Q: What are the two sequences?

A: The target is dynactin subunit 5: MELGELLYNKSEYIETASGNKVSRQSVLCGSQNIVLNGKTIVMNDCIIRGDLANVRVGRHCVVKSRSVIRPPFKKFSKGVAFFPLHIGDHVFIEEDCVVNAAQIGSYVHVGKNCVIGRRCVLKDCCKILDNTVLPPETVVPPFTVFSGCPAPY

The starting binder has 67 residues: QSIYDELTEEEARSLLQDLLRAGRSPDNARFMVEMEQEILRRLVENPDADPFEVAERVKAELIRRRQ

Predicted starting complex, target first:
């Protein structure tokens, strides 16, 4: 049960044609650059910064309350450029995360209060345990579990 | 050169505003921004450092300063 009818008020969510449920309390900046591929839930007080660069989120994802999705940037001599952020299918991002990744695969679980640093890549089927800080440029291999900061497995 | 970039003052303010809008307390939001700033500053200064060790040390140091 993702959100369940008993646990949410439908008047507080916008339902899209492809079946996404987006909380009216969430902030989708630059919504024309944000693609939710269907049946994806964005809970209250989430921030998605599509105004920085394109953000694409697959199907059957859940972005839980207060999580911040920010496309990563790179500094060069004349300024800062932001790069697209891509999230695959069946991704669960728990509460209070800061996601500054370049790519998150499919079937990924990001625990509560995690920081996914700039341009990190989370491969398919990995799990980031609660309260983890992934430093910038980290590549998490598929089928792994990461915890702490840092925590070898 | 290095793959790491410092967090500019403008981007630090941008992140802070997002965290506050998302409902974080001012102290927590500032902690998160300070942590990212310092991690990046150290990695820019020493790109060969183990990024996981840098992140762990920075987090621990900032927690101690707030006790």
């Amino acid at each position: 049960m993702e959100l369940g009818e008993l646990l949410y008020n439908k008047s507080e969510y916008i339902e899209t044609a492809s079946g996404n449920k987006v909380s009216r309390q969430s902030v989708l900046c630059g919504s024309q650059n944000i693609v939710l591929n269907g049946k994806t839930i964005v809970m209250n007080d989430c921030i998605i910064r599509g105004d920085l660069a394109n953000v694409r989120v697959g199907r059957h994802c859940v972005v839980k309350s207060r999580s911040v999705i920010r496309p990563p940037f790179k500094k060069f001599s004349k300024g800062v450029a932001f790069f697209p952020l891509h999230i695959g299918d069946h991704v669960f991002i728990e509460e209070d995360c800061v996601v500054n990744a370049a790519q998150i695969g499919s079937y990924v679980h990001v625990g509560k209060n995690c920081v996914i640093g700039r341009r990190c890549v989370l491969k398919d089927c990995c799990k980031i345990l609660d309260n983890t800080v992934l430093p910038p440029e980290t590549v998490v291999p598929p089928f792994t579990v990461f915890s702490g900061c840092p925590a070898p497995y | 050169q290095s793959i790491y970039d410092e967090l500019t003052e403008e981007e630090a303010r941008s992140l802070l505003q997002d965290l506050l809008r998302a409902g974080r307390s001012p102290d927590n939001a500032r902690f998160m921004v300070e942590m990212e700033q310092e991690i990046l500053r150290r990695l820019v200064e020493n790109p060969d450092a183990d990024p996981f060790e840098v992140a762990e040390r920075v987090k621990a140091e900032l927690i101690r300063r707030r006790q």

Q: Where does the binder sit?

A: Its N-terminal loop lies by target K74, K75, R118 and R119. Helix 1 faces target R49 and R70, while helices 2 and 3 cover a largely nonpolar patch including target V115, V133, P135, P136 and F146. All structures and outcomes here are computed predictions, untested by experiment. Each mutant carries one binder substitution and is compared with the reference, the best design so far.

Q: Does L15F, in helix 1, weaken the binder's hold?

A: Yes, the predicted hold is reduced, and the starting design remains the reference. L15 rests against target R70. Phenylalanine keeps that contact and reaches target V98, but binder D18 loses touch with target V68. The rigid ring may crowd its surroundings.

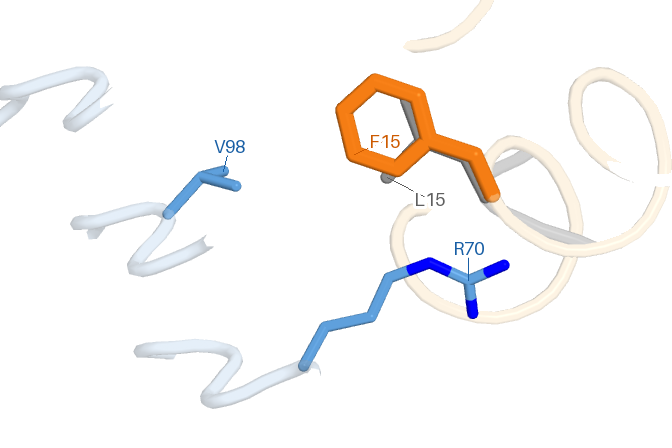
L15F beside target R70 and V98, with the old side chain gray, the new one orange and target residues blue. These views use one predicted model apiece and draw its polar contacts as dashes; only those that persist from model to model count as bonds in the text.

Q: I need a binder at least as good as the reference. Does L7Y, in the N-terminal loop, clear that bar?

A: Yes, it is predicted to surpass it and becomes the reference. L7 touches target F73, whereas tyrosine finds no lasting partner. Binder E6, however, gains salt bridges with target R118 and R119, while I3 and D5 give up backbone hydrogen bonds. The benefit may come from rearranging the loop.

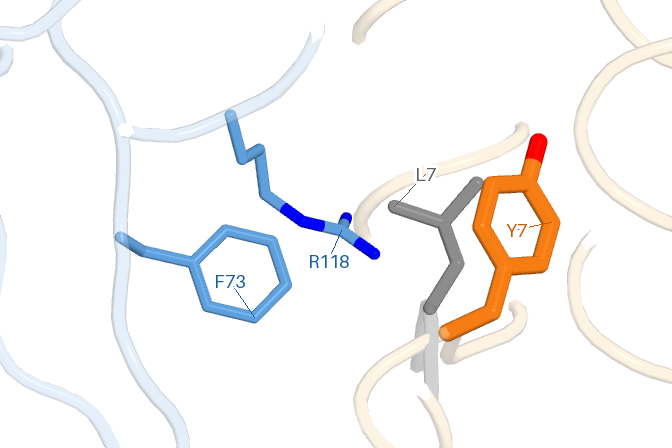
L7Y with target F73 and R118.

Q: Explain what S14Y, in helix 1, does to binding.

A: It greatly impairs predicted binding and is dropped. S14 hydrogen-bonds to target R49 and R70, while tyrosine only grazes R70. Binder E6 also loses its salt bridges. Serine holds its hydroxyl close to the helix, and tyrosine probably carries it too far out to meet these arginines.

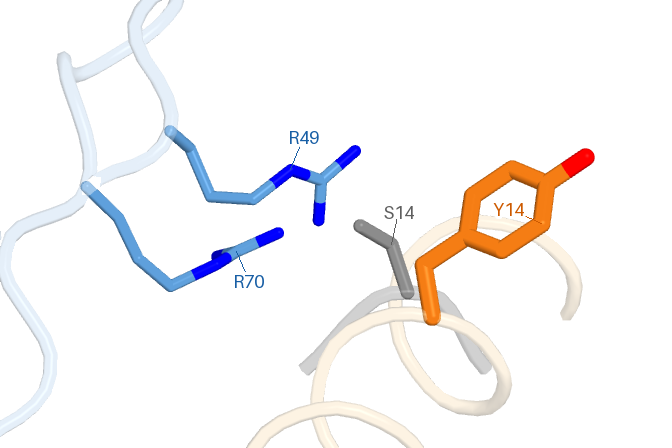
S14Y with target R49 and R70.

Q: Does E6P, in the N-terminal loop, loosen the hold?

A: No, the modelled hold becomes firmer, and this mutant is the new reference. Proline gives up the glutamate's salt bridges to target R118 and R119, but binder D5 takes them over, and the backbone at position 6 hydrogen-bonds to R118. Proline restricts backbone motion, so it may settle the loop with D5 facing the arginines.

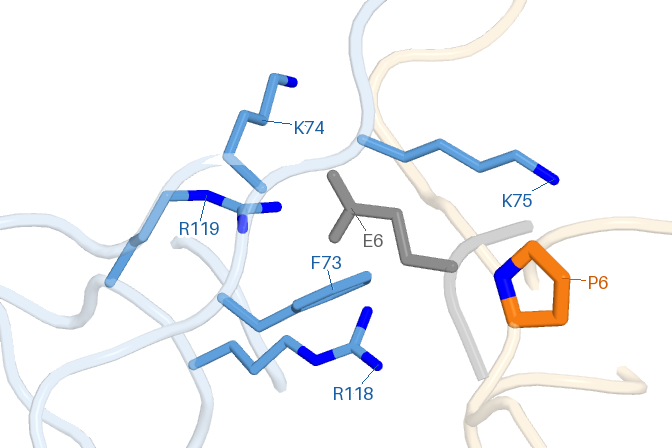
E6P with target F73, K75, R118 and R119.

Q: Is M32I, in helix 2, at least as good as the reference?

A: Yes, it about matches it in the prediction, so the reference stays. M32 touches target V115. Isoleucine meets target V98 instead, and binder M35 picks up V115. One nonpolar contact seems to stand in for another.

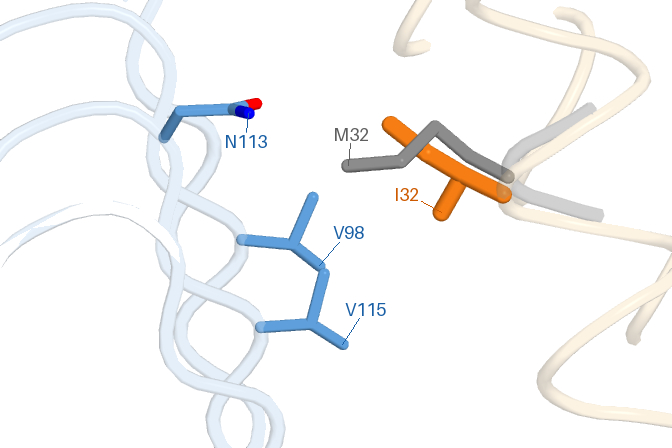
M32I with target V98 and V115.

Q: What does E11A, in helix 1, do to binding?

A: It sharply impairs predicted binding and is discarded. In this reference, E11 touches target F73 and forms a salt bridge with target R118. Alanine keeps only the F73 contact, and hydrogen bonds from binder P6 to target R118 and binder S14 to target R49 disappear. The acid probably helps organize this positively charged region.

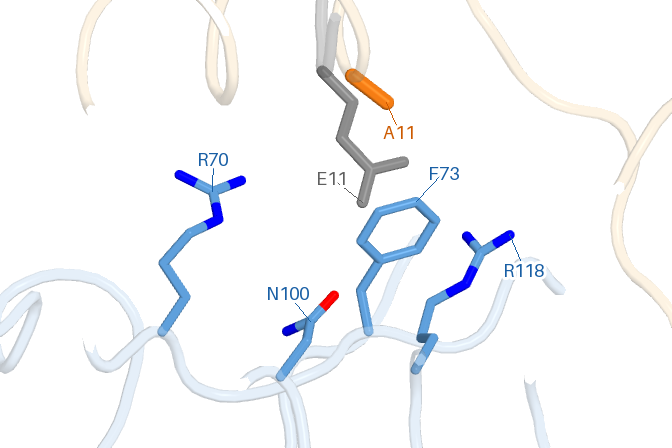
E11A with target R70, F73 and R118.

Q: Does L40A, in helix 2, reduce the hold?

A: No, the hold is predicted to tighten, and this becomes the reference. L40 lies against target P136, while alanine merely brushes target R118. Meanwhile binder P6 and T8 gain contact with target K75, and binder Y7 with target F73, though P6 loses its hydrogen bond. Removing bulk may let the N-terminal loop sit more closely.

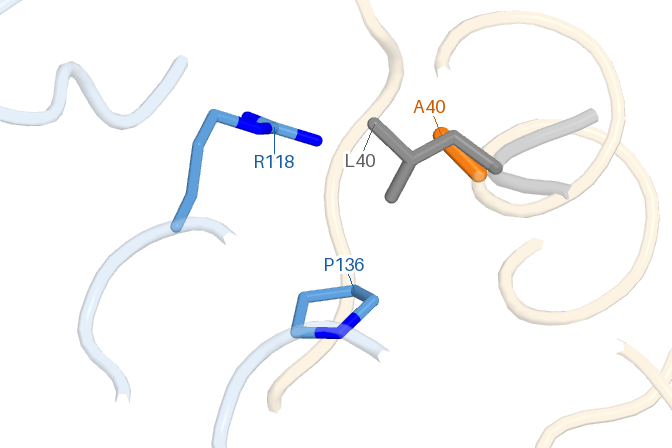
L40A with target R118 and P136.

Q: Does F52Y, in helix 3, meet the standard of the reference?

A: Yes, it is computed to be about equal, and F52 stays. Both rings lie against target P135, T138 and F146. The added hydroxyl finds no new partner and appears easy to accommodate.

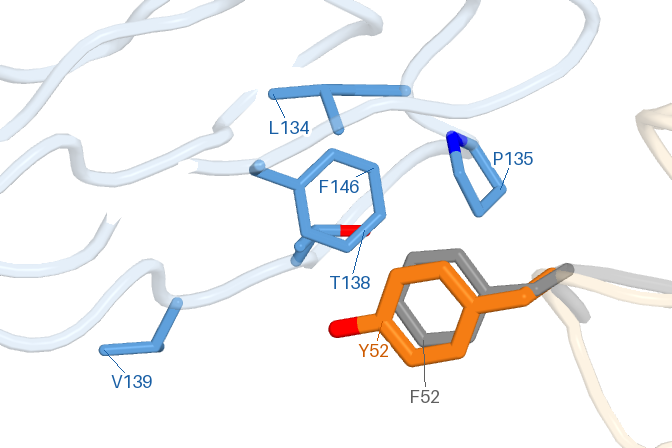
F52Y with target P135, T138 and F146.

Q: Explain the effect of A22R, in helix 1.

A: It severely impairs predicted binding and is not kept. A22 sits against target R66. With arginine, the binder has no reliable modelled placement, so its new contacts are unknown. A long, positive side chain plausibly both crowds the site and repels the target's arginine.

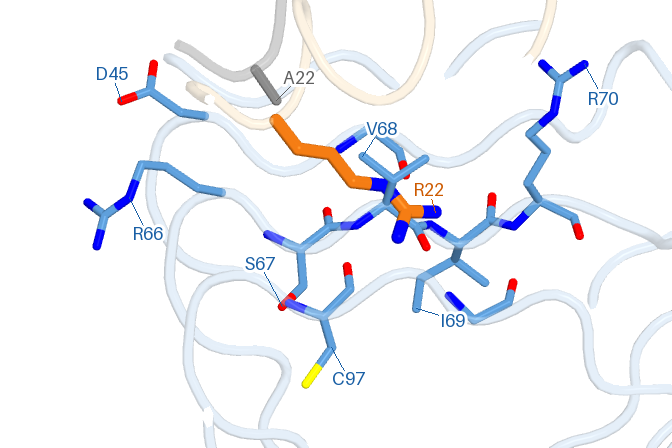
A22R, laid onto the earlier design's pose, with target D45, I47, R66 and V68.

Q: Does I3L, near the N-terminus, weaken the hold?

A: No, the predicted hold is essentially unaffected, and I3 stays. Both side chains touch target E137. The backbone hydrogen bond to target K74 passes from binder position 3 to S2, suggesting that the loop absorbs the change in shape.

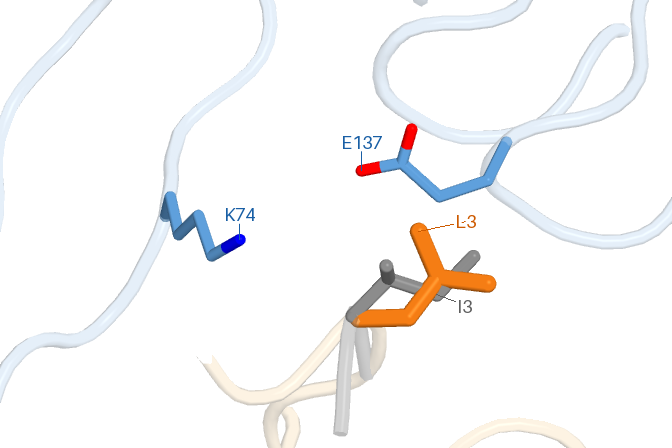
I3L with target K74 and E137.

Q: Does E56A, in helix 3, clear the bar?

A: Yes, it roughly ties in the prediction, leaving the reference in place. E56 only skims target C149, and alanine touches target P150. The glutamate has no salt bridge to the target to lose, which may explain why it is dispensable.

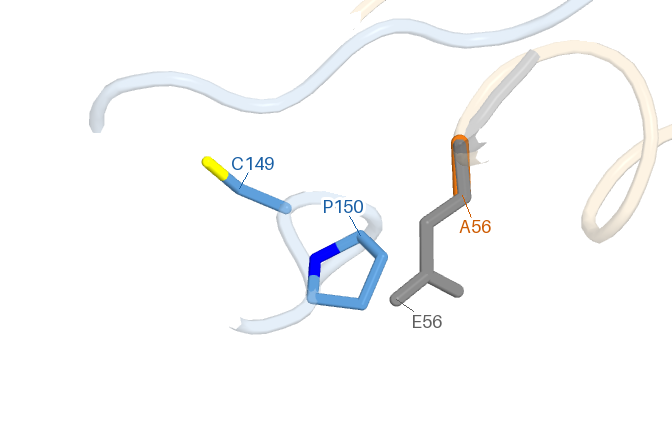
E56A with target C149 and P150.

Q: How does Y7V, in the N-terminal loop, affect binding?

A: Predicted binding is about unchanged, so Y7 remains. In the present reference, tyrosine lies against target F73 and R118, while valine hardly reaches R118. Those ring contacts appear nonessential, and they do not explain why tyrosine outdoes leucine in the earlier comparison.

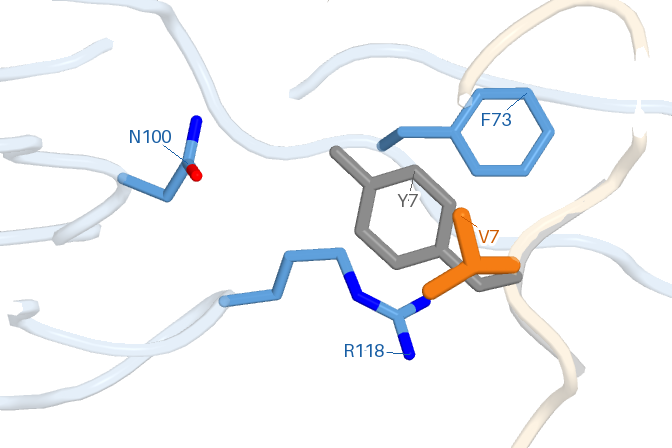
Y7V with target F73 and R118.

Q: Does R21Q, in helix 1, reduce the hold?

A: No, the modelled hold is much the same, and R21 stays. Arginine touches target V27 and I47. Glutamine keeps I47, which binder D18 now also reaches. These partners are nonpolar, so the side chain's carbon stem probably matters more than its charge.

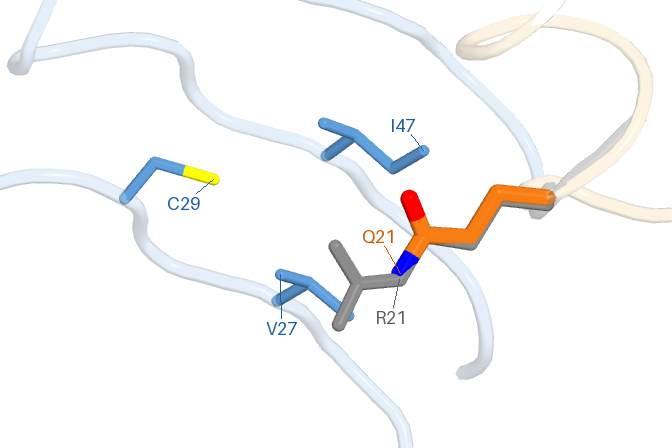
R21Q with target V27 and I47.

Q: Is F52R, in helix 3, as good as the reference?

A: Yes, it is predicted to be about level, and the reference is unchanged. Arginine loses the ring's contacts with target P135 and T138, keeps target F146, and hydrogen-bonds to the backbone of target S147. The polar gain may offset the lost packing.

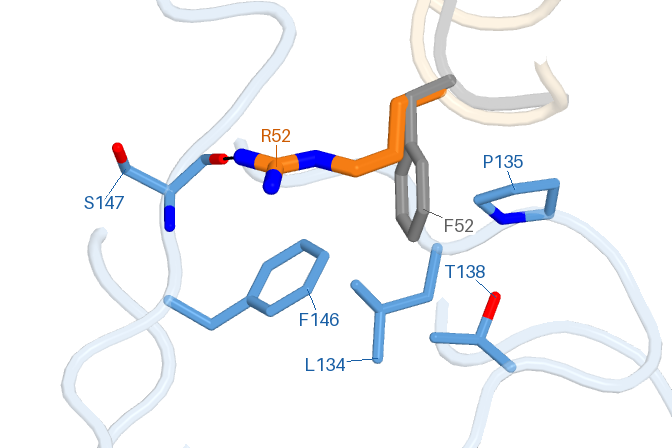
F52R with target P135, T138, F146 and S147.

Q: What does L15F do now that the reference carries E6P, L7Y and L40A?

A: It again impairs predicted binding and is dropped. The ring adds target V98 to leucine's contact with target R70, but this time binder R24 loses its salt bridge with target D96, and binder T8 leaves target K75. The losses differ between backgrounds, yet both suggest that extra bulk here disturbs the fit elsewhere.

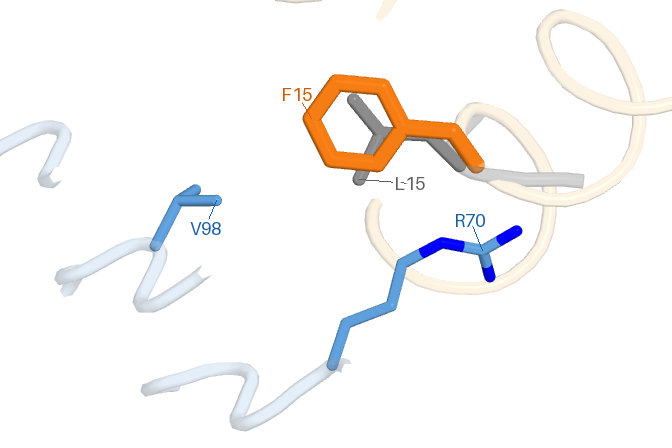
L15F in the updated binder, with target R70 and V98.

Q: Does D18E, in helix 1, loosen the hold?

A: Yes, the computed hold is weaker, so D18 stays. Both acids form salt bridges with target R49 and R70, but binder D27, I63 and R66 all lose contact with target Y153. Fitting the longer side chain may shift the binder enough to cost these distant contacts.

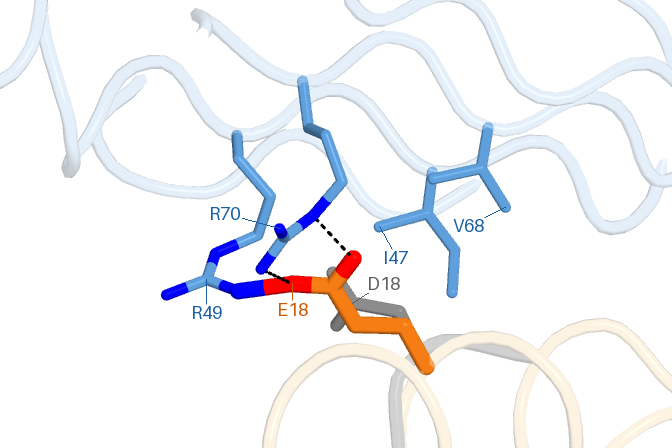
D18E with target R49 and R70.

Q: Does E11Y, in helix 1, measure up to the reference?

A: No, it falls short in the prediction and is set aside. E11 now forms a salt bridge with target R70 and touches target F73 and F82. Tyrosine retains only F73. Since alanine also fares poorly here, the likely requirement is negative charge, which a ring cannot supply.

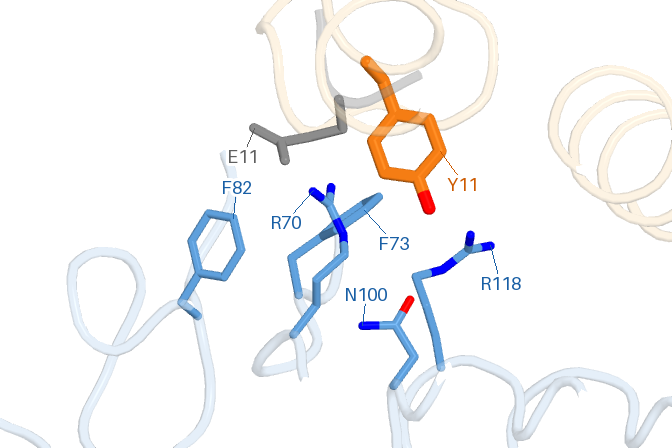
E11Y with target R70, F73 and F82.

Q: Explain what Y4F, in the N-terminal loop, does to binding.

A: It leaves predicted binding about the same, and Y4 is retained. Either ring rests against target P136 and E137, so the hydroxyl seems to contribute little.

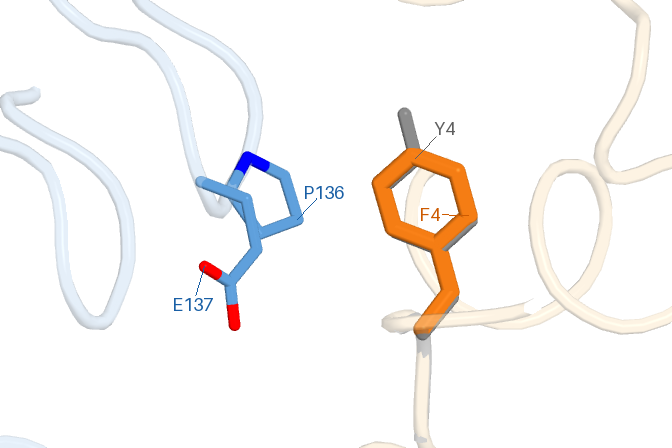
Y4F with target P136 and E137.

Q: Which design is best overall?

A: The one carrying E6P, L7Y and L40A. It is predicted to bind far better than the start, with a confidently modelled interface: QSIYDPYTEEEARSLLQDLLRAGRSPDNARFMVEMEQEIARRLVENPDADPFEVAERVKAELIRRRQ

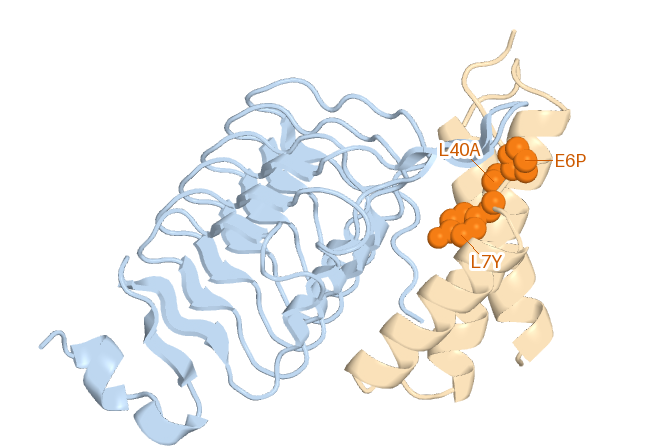
The final complex, with the target pale blue, the binder pale orange and side chains that differ from the start as orange spheres.

Q: What does this target want from a binder?

A: The predictions favor acidic and small polar side chains facing its arginines. Binder E11, S14 and D18 engage target R70, with S14 and D18 also meeting target R49, while binder D5 pairs with target R118 and R119. Position 11 does best with glutamate, 14 with the short hydroxyl of serine, and 18 with aspartate over glutamate.

They also favor modest size at close quarters, with leucine at binder position 15 and alanine at 22 and 40. The N-terminal loop benefits from proline at 6 and from tyrosine in place of leucine at 7, where valine serves about as well.

Binder Y4, M35, L43, P51 and F52 cover the target's nonpolar patch, though position 52 accepts tyrosine or arginine too. Positions 3, 4, 21, 32 and 56 tolerate the substitutions tried. The changes to avoid, according to the predictions, are removing the acid at 11, lengthening it at 18, putting rings at 14 or 15, and placing arginine at 22 opposite the target's R66.